Engineer: The target is the flagellar hook-basal body complex protein FliE, from Pseudomonadota.

Target sequence: MSSVDSLDSLMTQLRALADQAQGVKVPEKSPSGPDSFANTLKGMVDSVNNQQSQANTLQSDFAGGDKSVSLSQVMVASQKADLSFQTMLQVRNKLVSAYQDIMNIQA

Starting minibinder: SPFAERFKKLLRKVLALPPDDREDLIRVIGILNTLIAELIQSGKESGDGSEEMRVAIRKLIEVQEVYIEKLQQ

Predicted starting complex, target first:
């Protein structure tokens, strides 16, 4: 496929995202496919969202009086979720920086 | 060009999404991260460094930075 065809595919994905946010809710299962860099990054996004949801659940249980949940557990879960997000941002920043370095040489 | 106009319209729809909570912001940032990585990789494999491709990648990075800044406030 040419790079133009790949871009059209990615634009379709972006449009689907916009449609979902406007109230069209479609449950998505991750499609089976070969491992790729993009699939690895998608997995990191899913992990961050899962950890954030877990931290939110612990916070809600603690606030609701669940004696099996301590404030320390809530704080640790929140810190894990934040660390996972910061790690994902570090990978993104390295990718963007490498791309911009290449573009600066060619300009 | 027709591609650049379609891309700009799609970006406007993404930027019009209400930034409601942390989970939605993280989700959008992550999806944009995946799209940026795929565009860059596709350009490397085909050797296509067209100006429209570069503009698309730069705009996705700019949109993503808006959402990242929102989370860091």
């Amino acid at each position: 496929m040419s790079s133009v065809d790949s871009l059209d595919s990615l634009m379709t994905q972006l449009r689907a995202l916009a449609d979902q946010a406007q109230g069209v809710k479609v449950p998505e299962k991750s499609p089976s496919g070969p491992d790729s860099f993009a699939n690895t990054l998608k997995g990191m996004v899913d992990s961050v969202n899962n950890q954030q949801s877990q931290a939110n659940t612990l916070q809600s249980d603690f606030a609701g009086g669940d004696k099996s949940v301590s404030l320390s557990q809530v704080m640790v879960a929140s810190q894990k979720a934040d660390l996972s997000f910061q790690t994902m941002l570090q990978v993104r920043n390295k990718l963007v920086s490498a791309y911009q370095d290449i573009m600066n040489i060619q300009a | 060009s027709p591609f650049a106009e379609r891309f700009k319209k799609l970006l406007r729809k993404v930027l019009a999404l209400p930034p409601d909570d942390r989970e939605d912001l993280i989700r959008v940032i992550g999806i944009l991260n995946t799209l940026i990585a795929e565009l860059i990789q596709s350009g490397k494999e085909s050797g296509d460094g067209s100006e429209e491709m570069r503009v698309a990648i730069r705009k996705l990075i700019e949109v993503q930075e808006v959402y990242i800044e929102k989370l860091q406030q």

How does the binder sit?

Analyst: It has three helices and 73 residues, and no reliable placement on FliE, so there are no starting contacts to describe. Every structure and outcome here is computed, a plausible estimate with no measurement behind it. Each variant is compared with the baseline, the best design so far.

Engineer: What does V14L+I31Q+M53A+I68M do to the binder?

Analyst: The modelled interaction gets weaker. The mutations span all three helices, with position 31 turning polar and position 53 losing most of its side chain. Neither design has a dependable pose, so contacts cannot explain the loss.

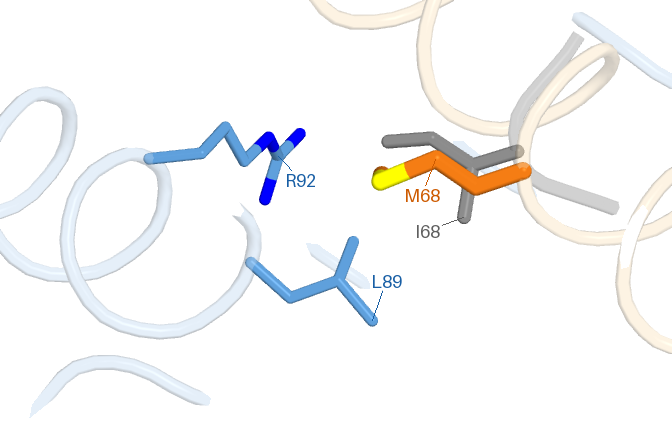
I68M near target Leu89 and Arg92, with the old binder overlaid on the new pose, the old side chain gray, the new one orange and target residues blue. Throughout, dashed lines are the polar contacts of just the one model drawn; the text follows the consensus of the predictions, so the two can differ.

Engineer: And A37M, in the second helix?

Analyst: It weakens the predicted interaction. Methionine offers a longer nonpolar side chain than alanine, but needs room for it. With the placement still uncertain, I cannot tell whether crowding is the cause.

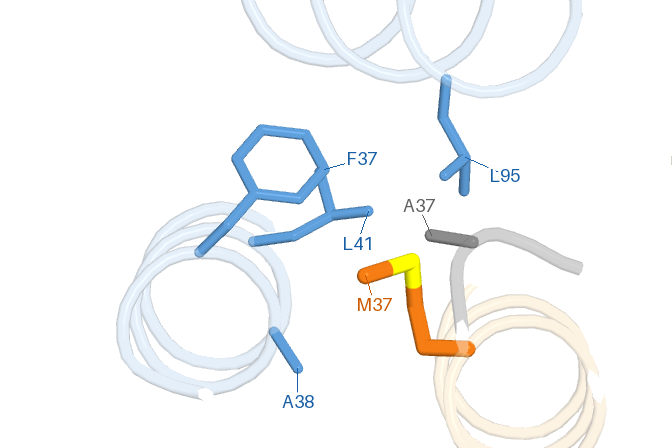
A37M with target Phe37, Ala38, Leu41 and Leu95.

Engineer: What about E23K+L32N+L35F+E38F?

Analyst: Modelled binding is weaker. The second helix undergoes a charge reversal, swaps a leucine for a polar asparagine and gains two aromatic rings. No pose settles, and the loss belongs to the set as a whole.

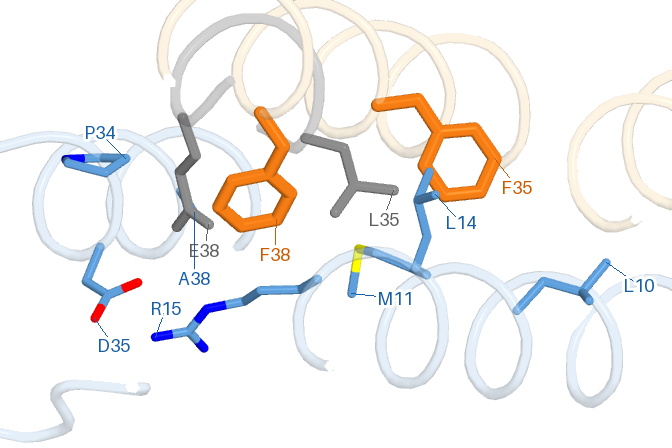
E38F and L35F with target Met11, Leu14 and Arg15.

Engineer: How does K13I+L35Y+A37S+L39I fare?

Analyst: The predicted interaction weakens. Isoleucine branches close to the backbone, and both it and serine favor helices less than the residues they replace. That might matter, but there are no trustworthy contacts to check.

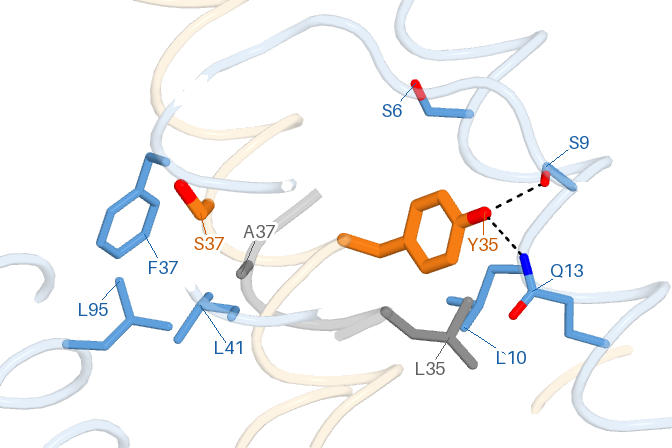
A37S and L35Y with target Leu10, Gln13, Phe37 and Leu41.

Engineer: What if L35F comes alone?

Analyst: The modelled interaction is about unchanged. Binder Leu35 had no defined partners, whereas Phe35 rests against target Leu14 and Ala18. Those nonpolar side chains suit a ring, yet the contact brings no clear gain, and the mutation is not kept.

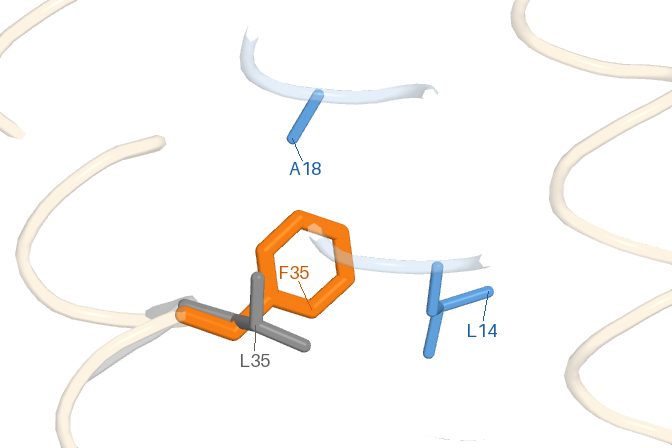
L35F with target Leu14 and Ala18.

Engineer: What happens with R22L+G30A+A37D+A56I?

Analyst: Predicted binding gets weaker. The second helix loses a positive charge and gains a negative one, while positions 30 and 56 grow. The binder remains unplaced, so the cause is open.

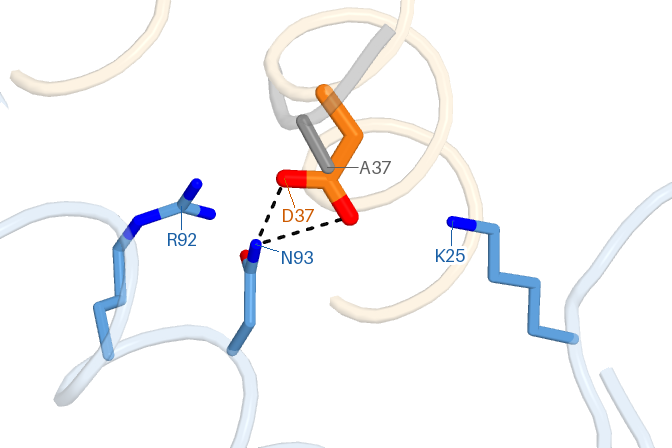
A37D with target Lys25, Arg92 and Asn93.

Engineer: And R6M, in the first helix?

Analyst: The computed interaction weakens. Methionine keeps much of arginine's length but lacks its charged, hydrogen-bonding tip. Neither residue has a reliable partner here that would explain the difference.

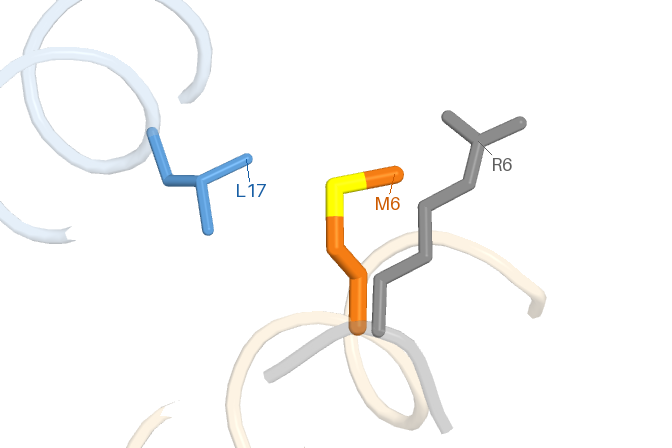
R6M with target Leu17.

Engineer: What does L10V do?

Analyst: It leaves the modelled interaction much the same. This first-helix position stays nonpolar and loses one carbon, and the pose stays unresolved. The baseline keeps leucine.

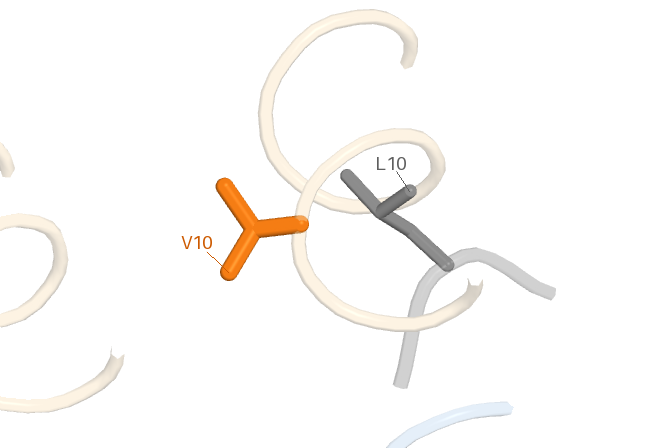
L10V, with no target residue close enough to be drawn.

Engineer: How about F3Y+V14W+L39S+I40F?

Analyst: The interaction comes out weaker in the prediction. Positions 14 and 40 gain bulky rings, position 3 gains a hydroxyl and position 39 becomes small and polar. That could disturb packing among the binder's own helices, though without a firm pose this is conjecture.

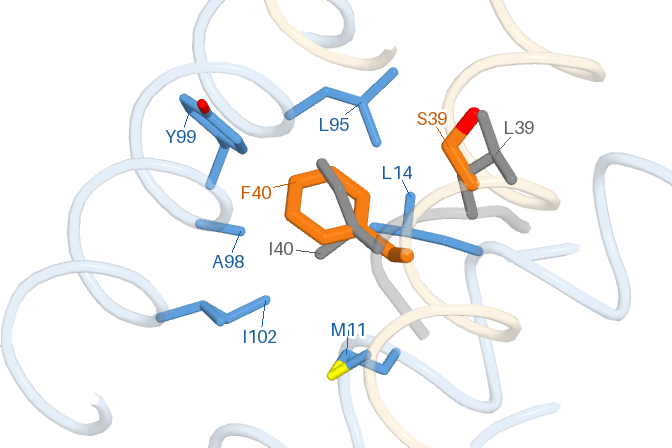
I40F and L39S with target Met11, Leu14, Leu95 and Tyr99.

Engineer: What about R22I by itself?

Analyst: Modelled binding weakens. Both variants that make binder Arg22 nonpolar lose ground, and this one isolates the substitution. I infer that its charge or reach may be useful, although neither pose is sound enough to identify a partner.

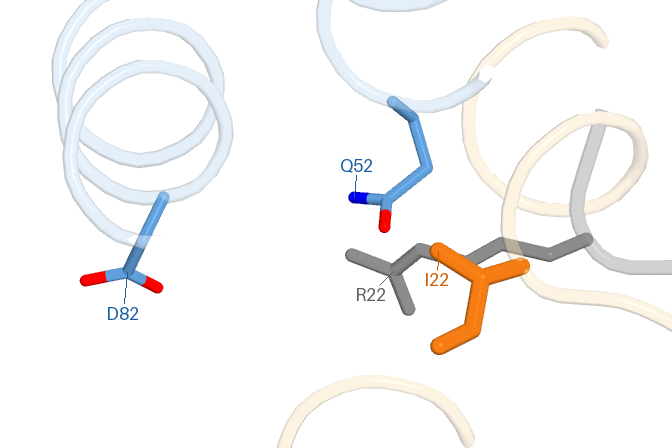
R22I with target Gln52 and Asp82.

Engineer: And F7Y+L35M+E38A+I61A?

Analyst: Together they weaken the predicted interaction. Position 7 gains a hydroxyl, position 35 becomes more flexible, and positions 38 and 61 shrink to methyl groups. No dependable contacts show which change matters.

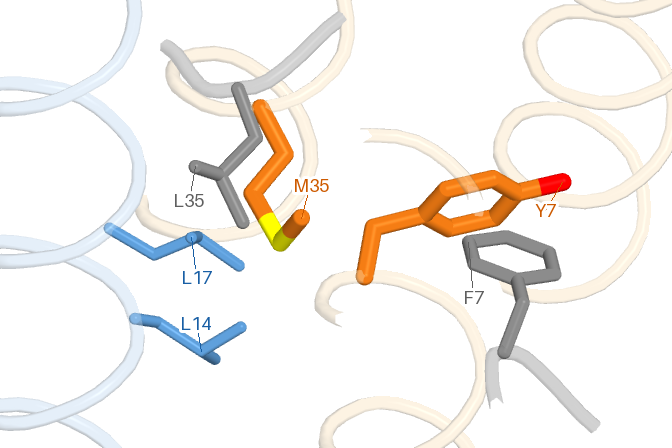
F7Y and L35M with target Leu14 and Leu17.

Engineer: How does N33R turn out?

Analyst: The modelled interaction gets weaker. A short, neutral amide in the second helix becomes a long, positive side chain. Either size or charge could be responsible, and the uncertain placement cannot separate them.

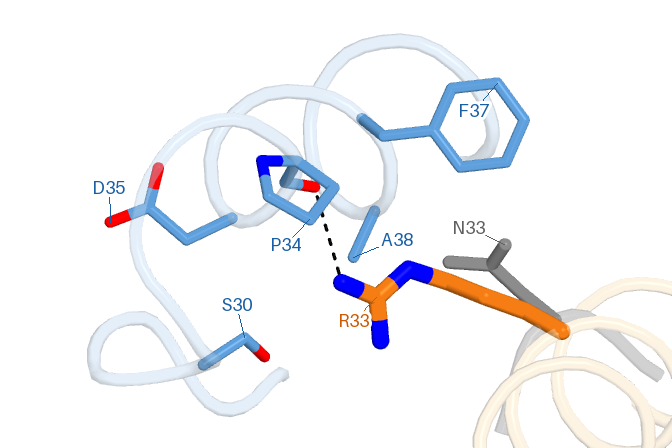
N33R with target Pro34, Asp35 and Phe37.

Engineer: What does the charge reversal E38K do?

Analyst: Predicted binding stays about level. The binder still finds no definite position, so this says little about which charge would suit a formed interface. Binder Glu38 stays.

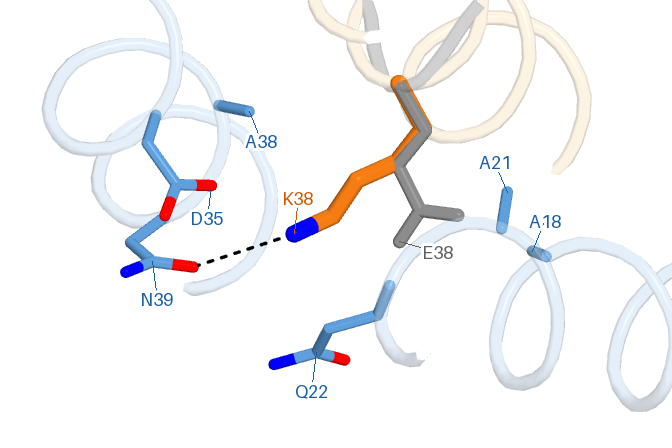
E38K with target Gln22, Asp35 and Asn39.

Engineer: What about F7I+L39I+S46H+R54I?

Analyst: The computed interaction is weaker. Three isoleucines arrive, one in each helix, and a histidine replaces a small serine. With no credible pose before or after, the contacts offer no explanation.

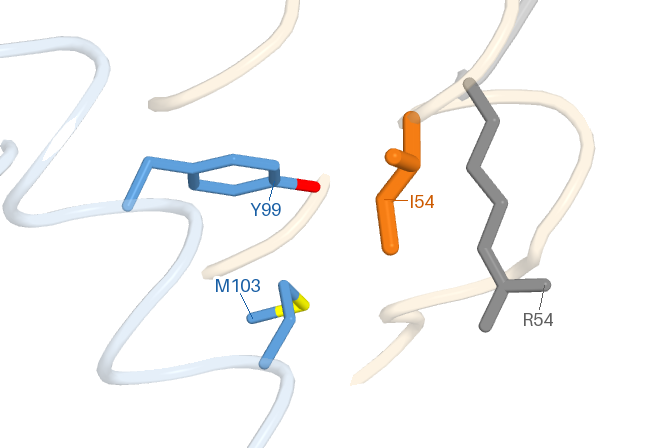
R54I with target Tyr99 and Met103.

Engineer: And I29F+L39A+L60I+Q64L?

Analyst: Modelled binding weakens. These reshape the nonpolar surface of the second and third helices without settling the pose. Every variant that replaces binder Leu39 has lost ground, but always with other mutations, so that position cannot take the blame.

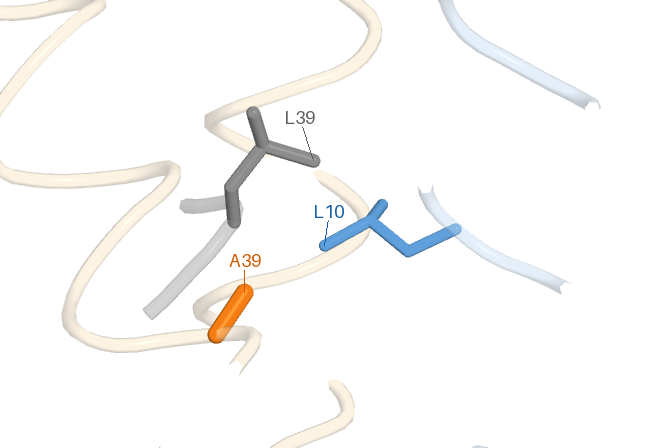
L39A with target Leu10.

Engineer: What happens with I31L?

Analyst: There is little change in the predicted interaction. Leucine has isoleucine's size and nonpolar character, with the branch moved outward. The placement is still undetermined, and the swap is not adopted.

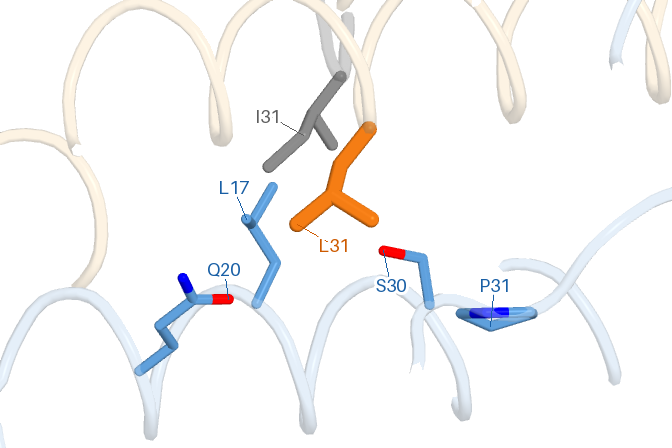
I31L with target Leu17, Gln20 and Pro31.

Engineer: How about S42N?

Analyst: The modelled interaction holds roughly steady. Binder Ser42 had no assignable contacts, while Asn42 just grazes target Arg15, Asp19 and Gln22. An amide suits such polar neighbors, but the contact is probably too light to help. The baseline remains the starting design.

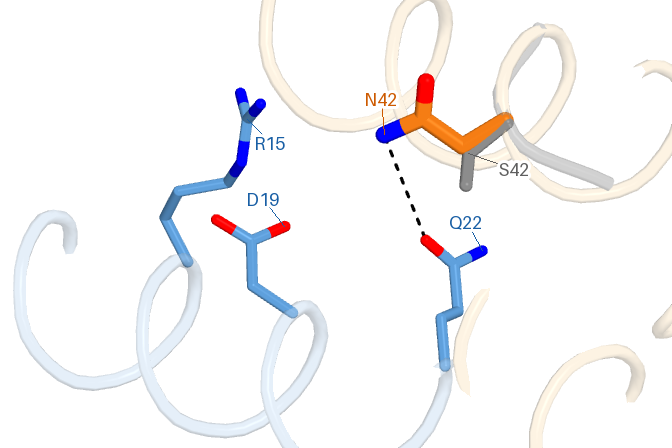
S42N with target Arg15, Asp19 and Gln22.

Engineer: What does T34I do?

Analyst: The modelled interaction gets stronger. Binder Thr34 had no settled place on the target, whereas Ile34 lies against target Lys42 and Val45. Isoleucine keeps threonine's branching but replaces its hydroxyl with hydrocarbon, which plausibly suits the valine and the nonpolar stem of the lysine. This single mutation is carried into the new baseline.

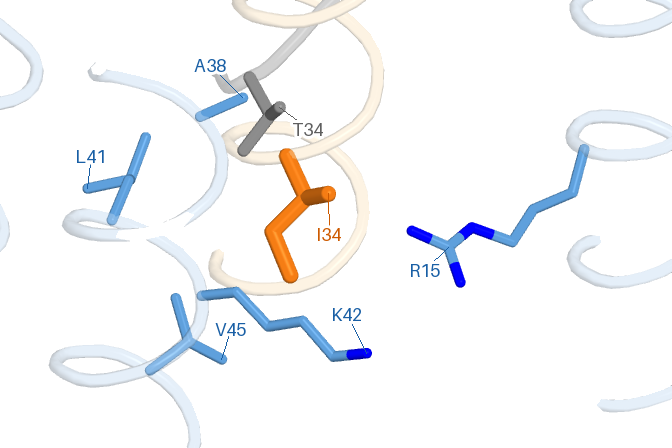
T34I with target Leu41, Lys42 and Val45.

Engineer: On that baseline, what about Q41E+K44A+R58D+Q64S?

Analyst: The predicted interaction becomes much stronger, and all four are kept. Binder Gln41 had no steady contact, but Glu41 hydrogen-bonds to the backbone of target Phe37 and Ala38 and leans on Ala38. Those residues begin a helix, where exposed backbone NH groups generally welcome a carboxylate.

Binder position 44 has no consistent contact as lysine or alanine. Binder Arg58 had none either, and Asp58 only brushes target Tyr99. Binder Ser64 keeps the hydrogen bond that Gln64 made to target Arg92, but gives up the packing against it.

Elsewhere, binder Val28 now meets target Met11, binder Asn33 hydrogen-bonds to target Arg92, and binder Ile61 settles against target Tyr99. The binder also becomes more negative, which may ease its approach to the target's basic residues. Since the mutations come together, none can be credited alone.

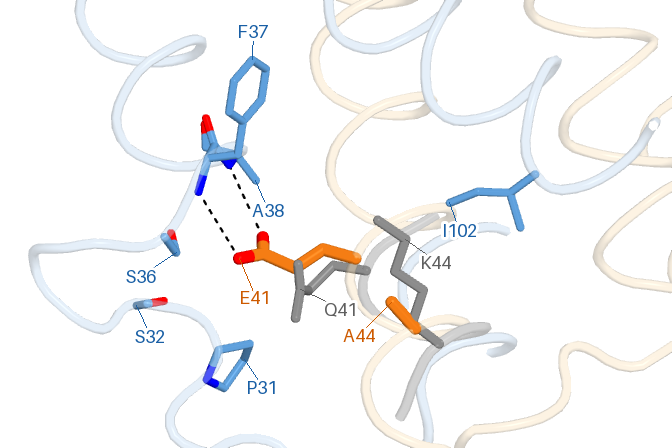
Q41E and K44A with target Ser36, Phe37 and Ala38.

Engineer: Which design is best overall?

Analyst: The one carrying T34I+Q41E+K44A+R58D+Q64S. Its predicted interaction is far stronger than the start's, and its interface is modelled with confidence.

Final sequence: SPFAERFKKLLRKVLALPPDDREDLIRVIGILNILIAELIESGAESGDGSEEMRVAIDKLIEVSEVYIEKLQQ

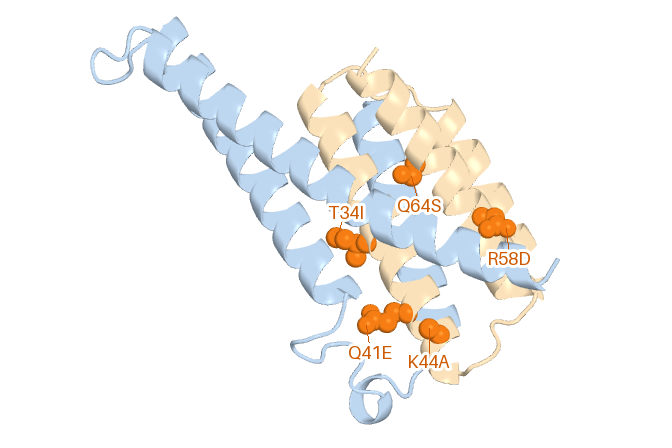
The whole final complex, with the target pale blue, the binder pale orange and side chains that differ from the start as orange spheres.

Engineer: So what does this target want from a binder?

Analyst: The predictions favor broad nonpolar coverage by all three helices. Binder Phe3, Phe7, Leu10, Val14, Val28, Ile31, Leu32 and Leu35 cover the target's N-terminal helix, around Leu10, Met11, Leu14 and Leu17. Binder Ile26, Ile29, Ile40, Ile57, Ile61, Ile68 and Leu71 meet the target's C-terminal stretch at Phe85, Leu89, Leu95, Val96 and Tyr99. Between them, binder position 34 does better with isoleucine than threonine against target Lys42 and Val45, the only gain traced to one mutation.

They also favor matched polar partners. Binder Arg22, Arg27 and Glu38 form salt bridges with target Asp82, Asp8 and Arg15, respectively. Target Arg92 takes a salt bridge from binder Glu65 and hydrogen bonds from binder Asn33 and Ser64, while binder Glu41 binds the target backbone at Phe37 and Ala38. Most of these roles are read from the final model and not from isolated mutations.

The predictions argue against isoleucine at binder position 22, arginine at 33, and methionine at 6 or 37. Each weakens modelled binding alone, though only in a design whose pose was uncertain. The first two would also remove polar contacts seen in the final interface. Acidic side chains need careful placement too, since binder Glu38 already sits close to the like charge of target Asp19.